The target was an IraD/Gp25-like domain-containing protein from Acinetobacter, possibly a single domain of it. The site covered one face of a helix and the β-strand beside it.

Target sequence: MMSRESGRELETEIDQIRQSIQDILTTPIGTRIMRREYGSLLPQLIDSPFNEITLLQLYAATATALLQWEDRITLNSVSINQIGRGSFELEIDCNVVDNNQQQSLSIPLNFGSTL

Starting minibinder, 94 residues: SRRAALRRVAAAGRRLAEIAVANADDDVDETVRFRFEDRGQRVSVEITARQRKAPGGRLEFRFRARFENGPDRELDRELQLALLDALDDLAREN

A model of the two together, with the target as the first chain:
């Protein structure tokens, strides 16, 4: 039964999506025993020089992984900003499928802390 | 046709990425728009590349498809993957 707290239920879904995106992007492809395709190429790209070519690779890897594994959103755009060595800020513009509500998500990614 | 539209998306993505690479130290704001028919429905596509001159660089691609008869998630995904494949191909060439 839907409660008067439906705003909290949406916030919980957005938090779950944010966590899922972070998990997808920081999981190297081939590390899950039962789902070897799950994850992204981002952990493999972090040691590359940060330039225009690497930015294309990072964008393609990010968008492909989200299109493949996060069904609760329709992806509109992705922006990647490097904050420091191995530290990135990901800005995602998307619509949540269930209610077609536009969301702007800021996702920090720290590959150094995950190894 | 759908095949021709996928090729147009790939070509647009490649051209926009080449512009961004060629202007690495400058702002870029370029858009490609076109329309096609799929199974009797008009589909409009818009692909935008934006780049800001900044430390560490900042590049953004935006893909939008509008479907005359309401959202078509499968075709939207195919079109977006065509874009992403083209970007990945360009990156591997350089």
């Amino acid at each position: 039964m839907m409660s008067r707290e439906s705003g909290r239920e949406l916030e919980t879904e957005i938090d779950q999506i944010r966590q899922s995106i972070q998990d997808i992007l920081t999981t190297p492809i081939g590390t899950r025993i039962m789902r070897r395709e799950y994850g992204s190429l981002l952990p493999q790209l972090i040691d590359s020089p940060f330039n225009e070519i690497t930015l294309l690779q990072l964008y393609a890897a990010t968008a492909t992984a989200l299109l493949q594994w996060e069904d609760r959103i329709t992806l509109n755009s992705v922006s990647i900003n490097q904050i420091g060595r191995g530290s990135f800020e990901l800005e995602i513009d998307c619509n949540v499928v269930d209610n077609n509500q536009q969301q702007s998500l800021s996702i920090p990614l720290n590959f150094g802390s995950t190894l | 046709s759908r095949r021709a539209a996928l090729r147009r998306v790939a070509a647009a993505g490649r051209r926009l990425a080449e512009i961004a690479v060629a202007n690495a130290d400058d702002d870029v704001d370029e858009t490609v728009r076109f329309r096609f028919e799929d199974r009797g429905q008009r589909v409009s596509v818009e692909i935008t590349a934006r780049q800001r001159k900044a430390p560490g660089g900042r590049l953004e691609f935006r893909f939008r498809a509008r479907f005359e008869n309401g959202p078509d998630r499968e075709l939207d995904r195919e079109l977006q993957l065509a874009l992403l494949d083209a970007l990945d191909d360009l990156a591997r060439e350089n």

All structures here were computer models of the complex, so every binding outcome is a prediction rather than a measurement.

The target's helix offered a mostly nonpolar surface, including Ile53, Leu56, Tyr59, Ala63 and Leu67, while its strand carried the polar Asn76, Ser77 and Ser79. The binder met this site mainly with its third strand and second helix. Every mutation was in the binder, and each mutant was built from and compared with the working design, meaning the best one so far.

The first mutant carried Val21→Thr in the first helix, where valine rested against the target's Glu52 and Ile53. Predicted affinity was essentially unchanged, and valine stayed. Threonine touched the same residues, probably because it has nearly the same branched shape and this spot could accommodate a hydroxyl.

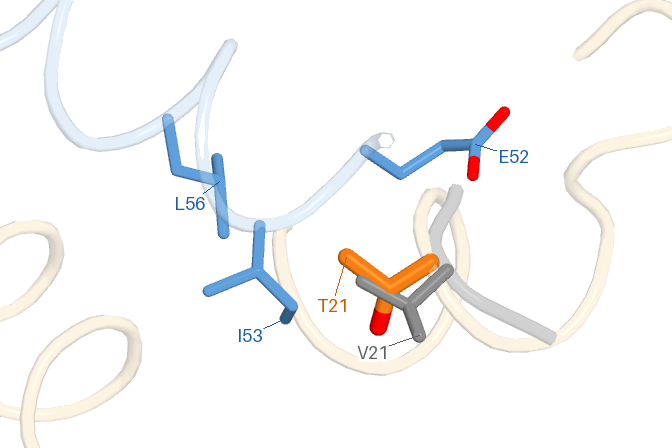
Val21→Thr beside target Glu52, Ile53 and Leu56, with the old side chain in gray, the new one in orange and target residues in blue. Dashes in these pictures mark polar contacts in a single prediction; only those that persist from model to model count as bonds in the text.

Asp76→Glu and Ala91→Val came together in the second helix. Asp76 had only grazed target Thr74, while Ala91 lay against target Leu56 and Gln57. The pair ranked about level with the working design and was not kept. Both new residues repeated the old contacts, so the extra carbons apparently found little more to grip.

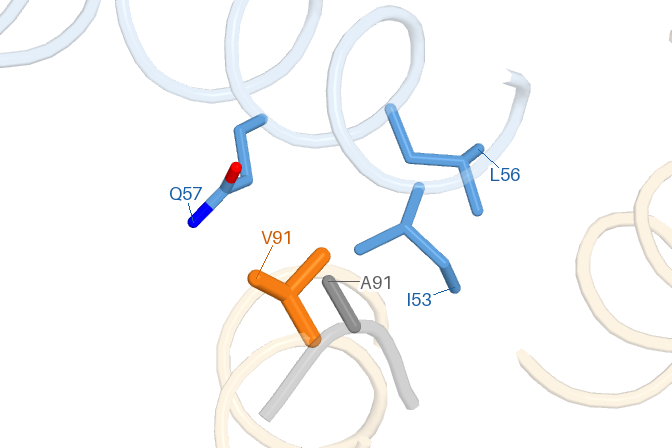
Ala91→Val with target Ile53, Leu56 and Gln57.

Leu84→Ala shortened a second-helix side chain that had pressed against target Ala63 and Thr64. Predicted affinity increased sharply, and this became the working design. Ala84 sat against target Ala60, and contacts appeared elsewhere: binder Phe61 formed a backbone hydrogen bond with target Val78, binder Arg73 bonded to the backbone of target Asp71, and binder Leu81 reached target Thr64. The leucine had probably been too bulky, propping the helices apart. A small residue can improve an interface by letting its neighbors settle.

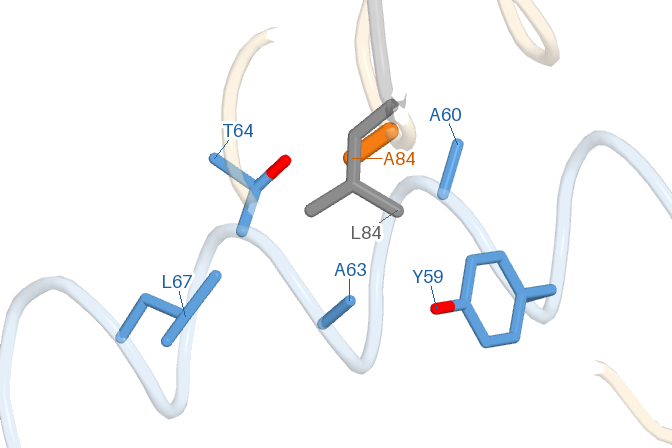
Leu84→Ala facing target Tyr59, Ala60, Ala63, Thr64 and Leu67.

One helical turn away, Leu81→Thr replaced a leucine that touched target Thr64 and Leu67. This mutant ranked lower and was dropped. Threonine made only a glancing contact with target Leu67, suggesting that a shorter, more polar side chain could not cover the same patch.

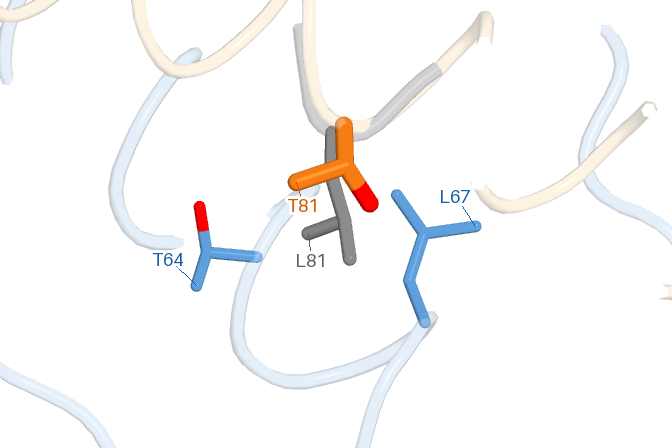
Leu81→Thr next to target Thr64 and Leu67.

The next mutant combined Arg77→Leu with Leu81→Pro, both in the second helix. Arg77 had hydrogen-bonded to the backbone of target Leu67, and Leu81 had covered target Thr64 and Leu67. The calculation strongly disfavored the pair, which was discarded. No reliable binding arrangement emerged, so there were no new contacts to read. Leucine cannot donate a side-chain hydrogen bond and proline tends to break helices, so either or both could have been responsible.

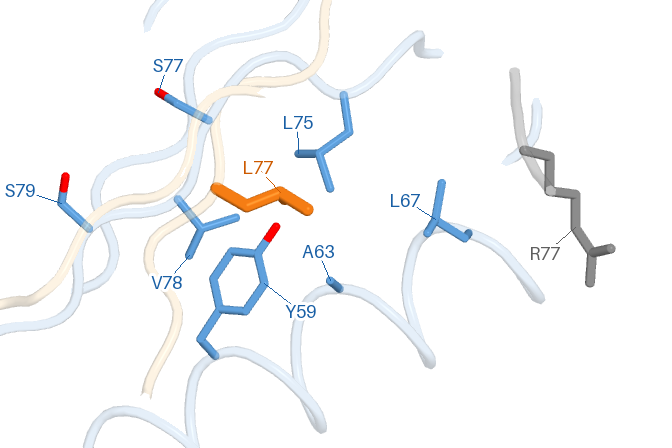
Arg77→Leu, with the mutant overlaid on the earlier design's pose, and target residues including Ala63, Leu67 and Leu75.

Phe63→Ile altered a third-strand residue whose backbone was hydrogen-bonded to that of target Asn76. The mutant was predicted to bind more weakly, so phenylalanine remained. Ile63 lost the bond and only brushed the asparagine. Since isoleucine has the same backbone groups, the aromatic ring may have helped hold the strand in position, though the contacts did not show how.

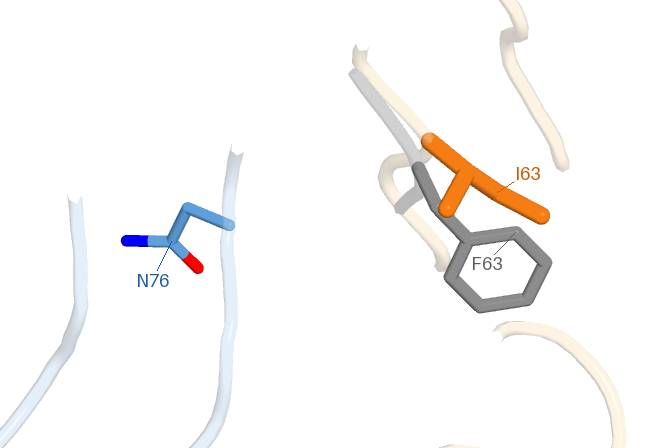
Phe63→Ile alongside target Asn76.

Leu59→Phe and Arg73→Phe were tried together. Leu59, in the third strand, had leaned on target Leu55, while Arg73, in the second helix, had touched target Val97 and bonded to the backbone of target Asp71. This mutant scored far below the working design and was set aside. It could not be placed on the target with any certainty. A ring at binder position 59 may have been too bulky, and one at 73 could not supply arginine's hydrogen bond, but the effects could not be separated.

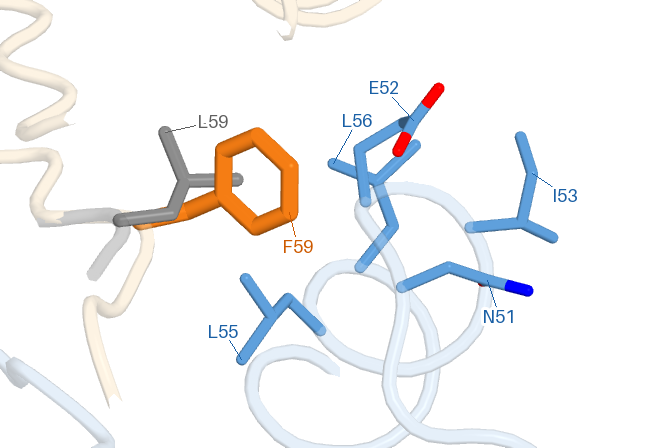
Leu59→Phe, superimposed on the earlier design's pose, near target Asn51, Glu52, Ile53, Leu55 and Leu56.

Phe61→Tyr added a hydroxyl to a third-strand residue that nestled against target Leu56 and Tyr59 and paired through its backbone with target Val78. Predicted affinity decreased steeply, and the mutation was rejected. The binder shifted, Tyr61 had no consistent contact with the target, and the salt bridge from binder Arg62 to target Asp93 disappeared. The ring probably occupied a snug, nonpolar space with neither room nor a partner for a hydroxyl.

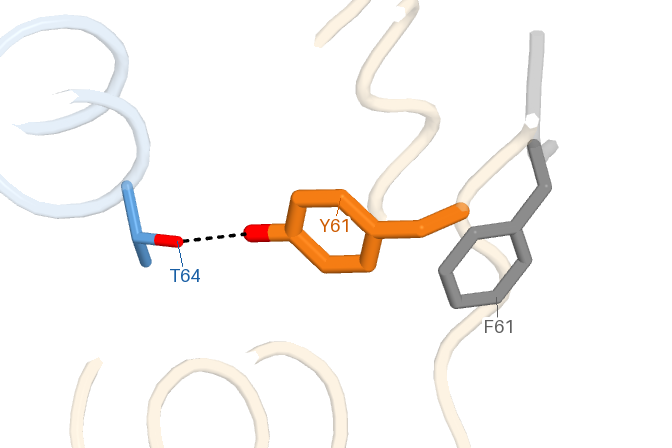
Phe61→Tyr with target Thr64, the old binder overlaid on the new pose.

In the second helix, Gln80→Phe replaced a glutamine that touched target Leu67 and hydrogen-bonded to the backbone of target Leu75. It ranked far lower, and glutamine stayed. Phenylalanine contacted target Ala63, Leu67, Leu75 and Asn76, but the hydrogen bond was gone and the binder moved. Binder Arg77 gained packing against target Leu67, while binder Arg58 lost its contact with target Asn81 and its salt bridge to target Glu91. Touching more residues apparently did not repay the loss of a polar anchor and the displacement.

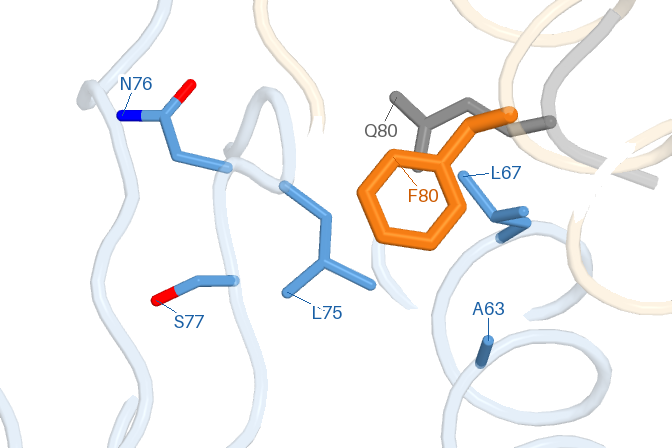
Gln80→Phe among target Ala63, Leu67, Leu75, Asn76 and Ser77.

Another mutant paired Arg66→Asp in the third strand with Asn94→Gln at the C-terminus. Arg66 had no lasting contact with the target, and Asn94 lay against target Ile53. The pair was predicted to bind more tightly, and both mutations entered the working design. Asp66 likewise made no stable contact, Gln94 still touched target Ile53, and binder Leu90 lost contact with target Leu56. These contacts did not explain the gain.

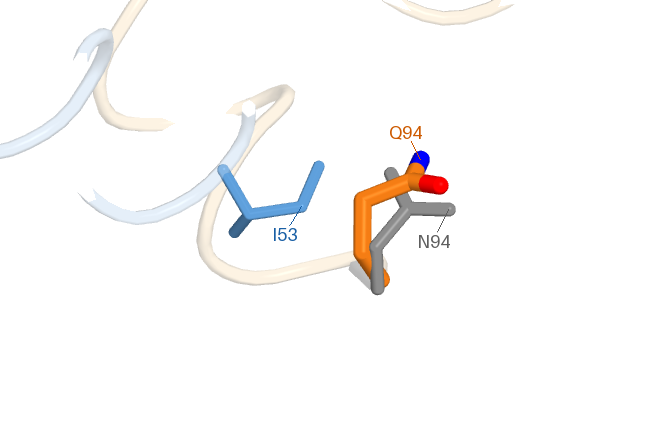
Asn94→Gln beside target Ile53.

Arg77→Gln changed a second-helix residue that both lay against target Leu67 and hydrogen-bonded to its backbone. The calculation heavily disfavored it, so arginine was retained. Glutamine kept the packing but lost the bond. Although it can donate hydrogen bonds, it is shorter and uncharged, so arginine's reach or charge was probably what mattered.

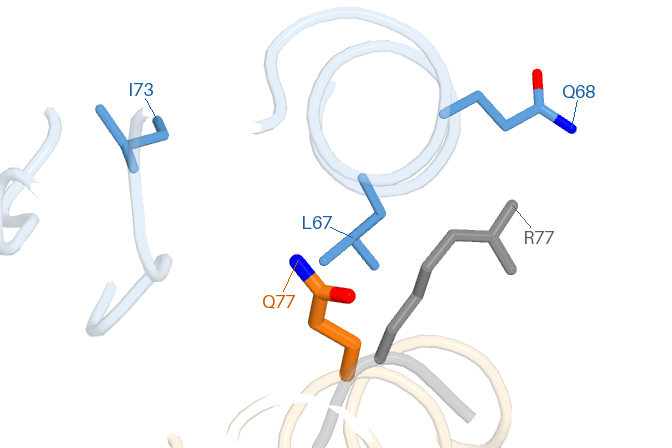
Arg77→Gln near target Leu67, Gln68 and Ile73.

Leu59→Ile and Phe61→Pro both fell in the third strand. Leu59 had touched target Leu55 and paired with the backbone of target Ile80, while Phe61 had touched target Leu56 and Tyr59 and paired with target Val78. The mutant was predicted to bind far more weakly and went no further. Ile59 now met target Glu52, Pro61 kept only target Tyr59, and both backbone bonds vanished. Binder Arg58 also left target Asn81, and binder Glu60 lost its hydrogen bond to target Ser77. Proline lacks a backbone NH and plausibly disrupted the strand pairing, though isoleucine may have contributed.

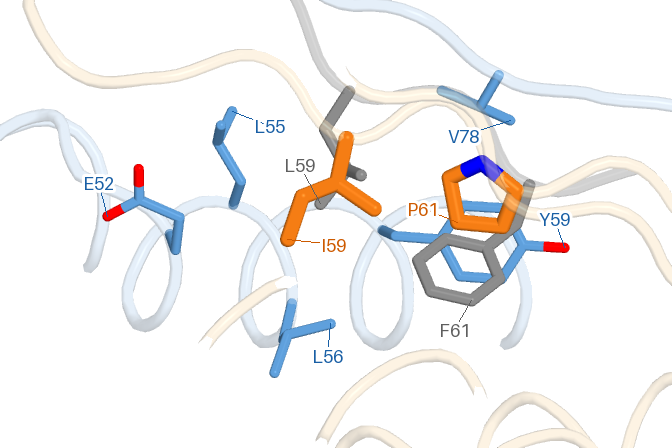
Leu59→Ile and Phe61→Pro with target Glu52, Leu55, Leu56, Tyr59 and Val78.

Gln94→Asn restored the original terminal residue, where glutamine had been touching target Ile53. The ranking hardly moved, and Gln94 stayed. Asparagine made the same contact, and binder Val21 picked up one with target Glu52. Because this mutant still carried Asp66, it pointed to Arg66→Asp as the likelier source of that pair's gain, perhaps through overall charge or an effect on the binder's own fold.

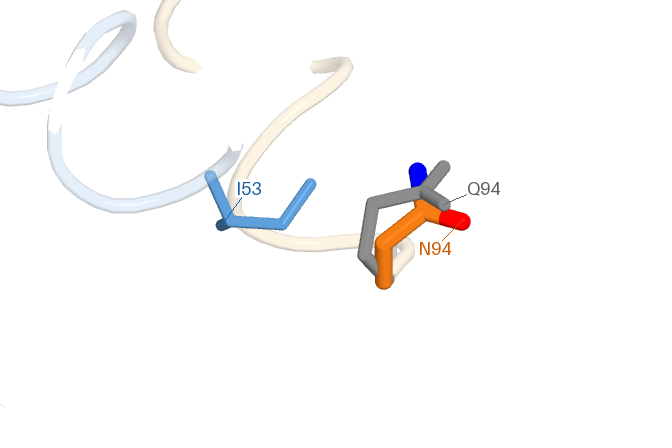
Gln94→Asn next to target Ile53.

Ala24→Lys put a positive charge in a loop where alanine contacted target Glu52. Predicted affinity stayed about the same, and the mutation was not adopted. Lysine lay against the glutamate without forming a salt bridge. Opposite charges near the rim of an interface often gain little because water already satisfies them, which may have applied here.

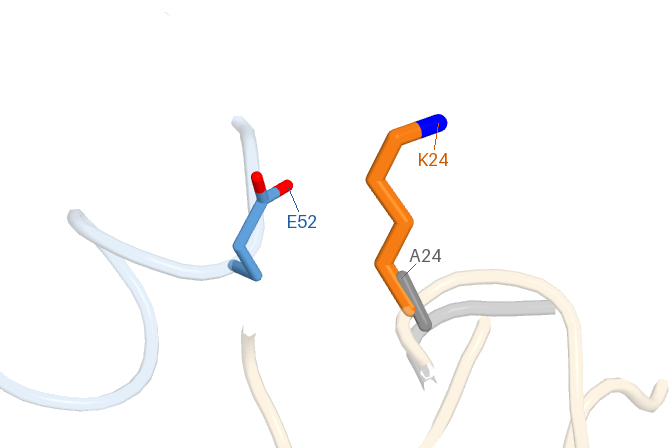
Ala24→Lys alongside target Glu52.

Leu81→Gly removed the second-helix side chain that covered target Thr64 and Leu67. The mutant scored below the working design, so leucine was kept. Glycine, like threonine before it, scarcely reached target Leu67. Both results suggested that this position needed a sizable nonpolar side chain, and both replacements also favor helices less than leucine does.

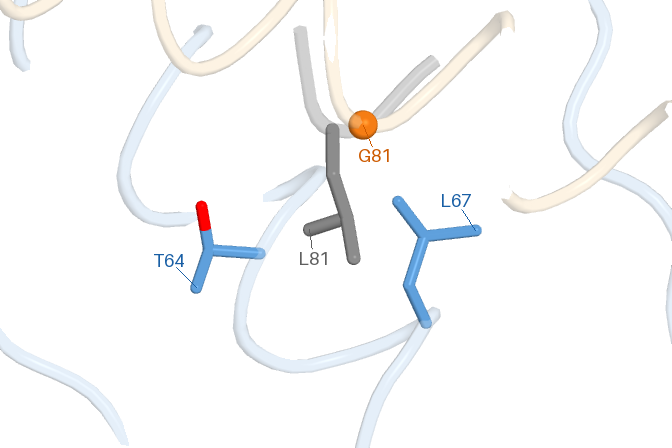
Leu81→Gly facing target Thr64 and Leu67.

Leu87→Ile moved the branch point of a second-helix side chain that rested on target Tyr59. It ranked higher and became the working design. Isoleucine kept that contact and added target Leu56, although binder Ala91 lost touch with target Gln57. With size and hydrophobicity nearly unchanged, the likely reason was a closer match in shape.

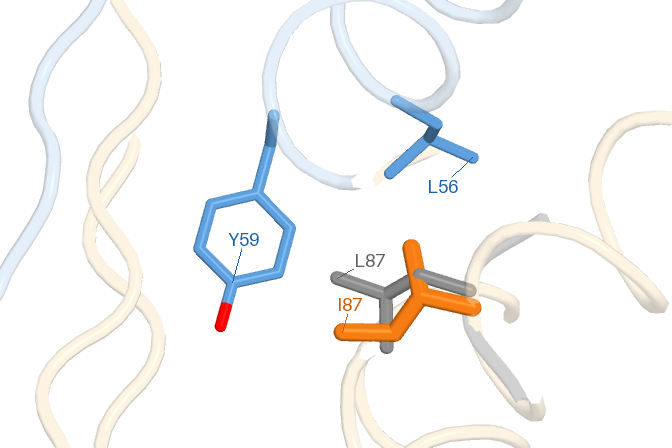
Leu87→Ile against target Leu56 and Tyr59.

That mutant was the best design overall. It carried Arg66→Asp, Leu84→Ala, Leu87→Ile and Asn94→Gln, ranked far higher than the start, and had a confidently predicted interface.

Final sequence: SRRAALRRVAAAGRRLAEIAVANADDDVDETVRFRFEDRGQRVSVEITARQRKAPGGRLEFRFRADFENGPDRELDRELQLALADAIDDLAREQ

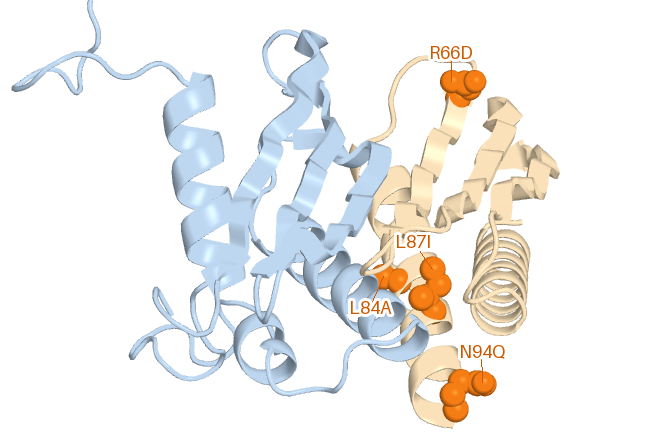
The whole final complex, with the target in pale blue, the binder in pale orange and the side chains that differ from the start as orange spheres.

Overall, the predictions favored a binder that paired a strand with the target's strand while fitting a helix closely against its helix. On the binder's strand, that meant Leu59, Phe61 and Phe63, whose backbones bonded to target Ile80, Val78 and Asn76, with an unsubstituted ring at 61. On the binder's helix, they favored a small alanine at 84, flanked by nonpolar leucine at 81 and isoleucine at 87, plus Arg77 and Gln80 as long polar side chains bonding to the target's backbone. Aspartate seemed preferred at binder position 66 despite lacking a steady contact, while binder positions 21, 24, 76, 91 and 94 tolerated the changes tried. The calculations argued against bulk at binder positions 80 and 84, a hydroxyl on the ring at 61, isoleucine at 63 and shorter side chains at 77 or 81. On the weaker evidence of double mutants, they also disfavored proline in the contacting strand or helix, and phenylalanines at binder positions 59 and 73 together.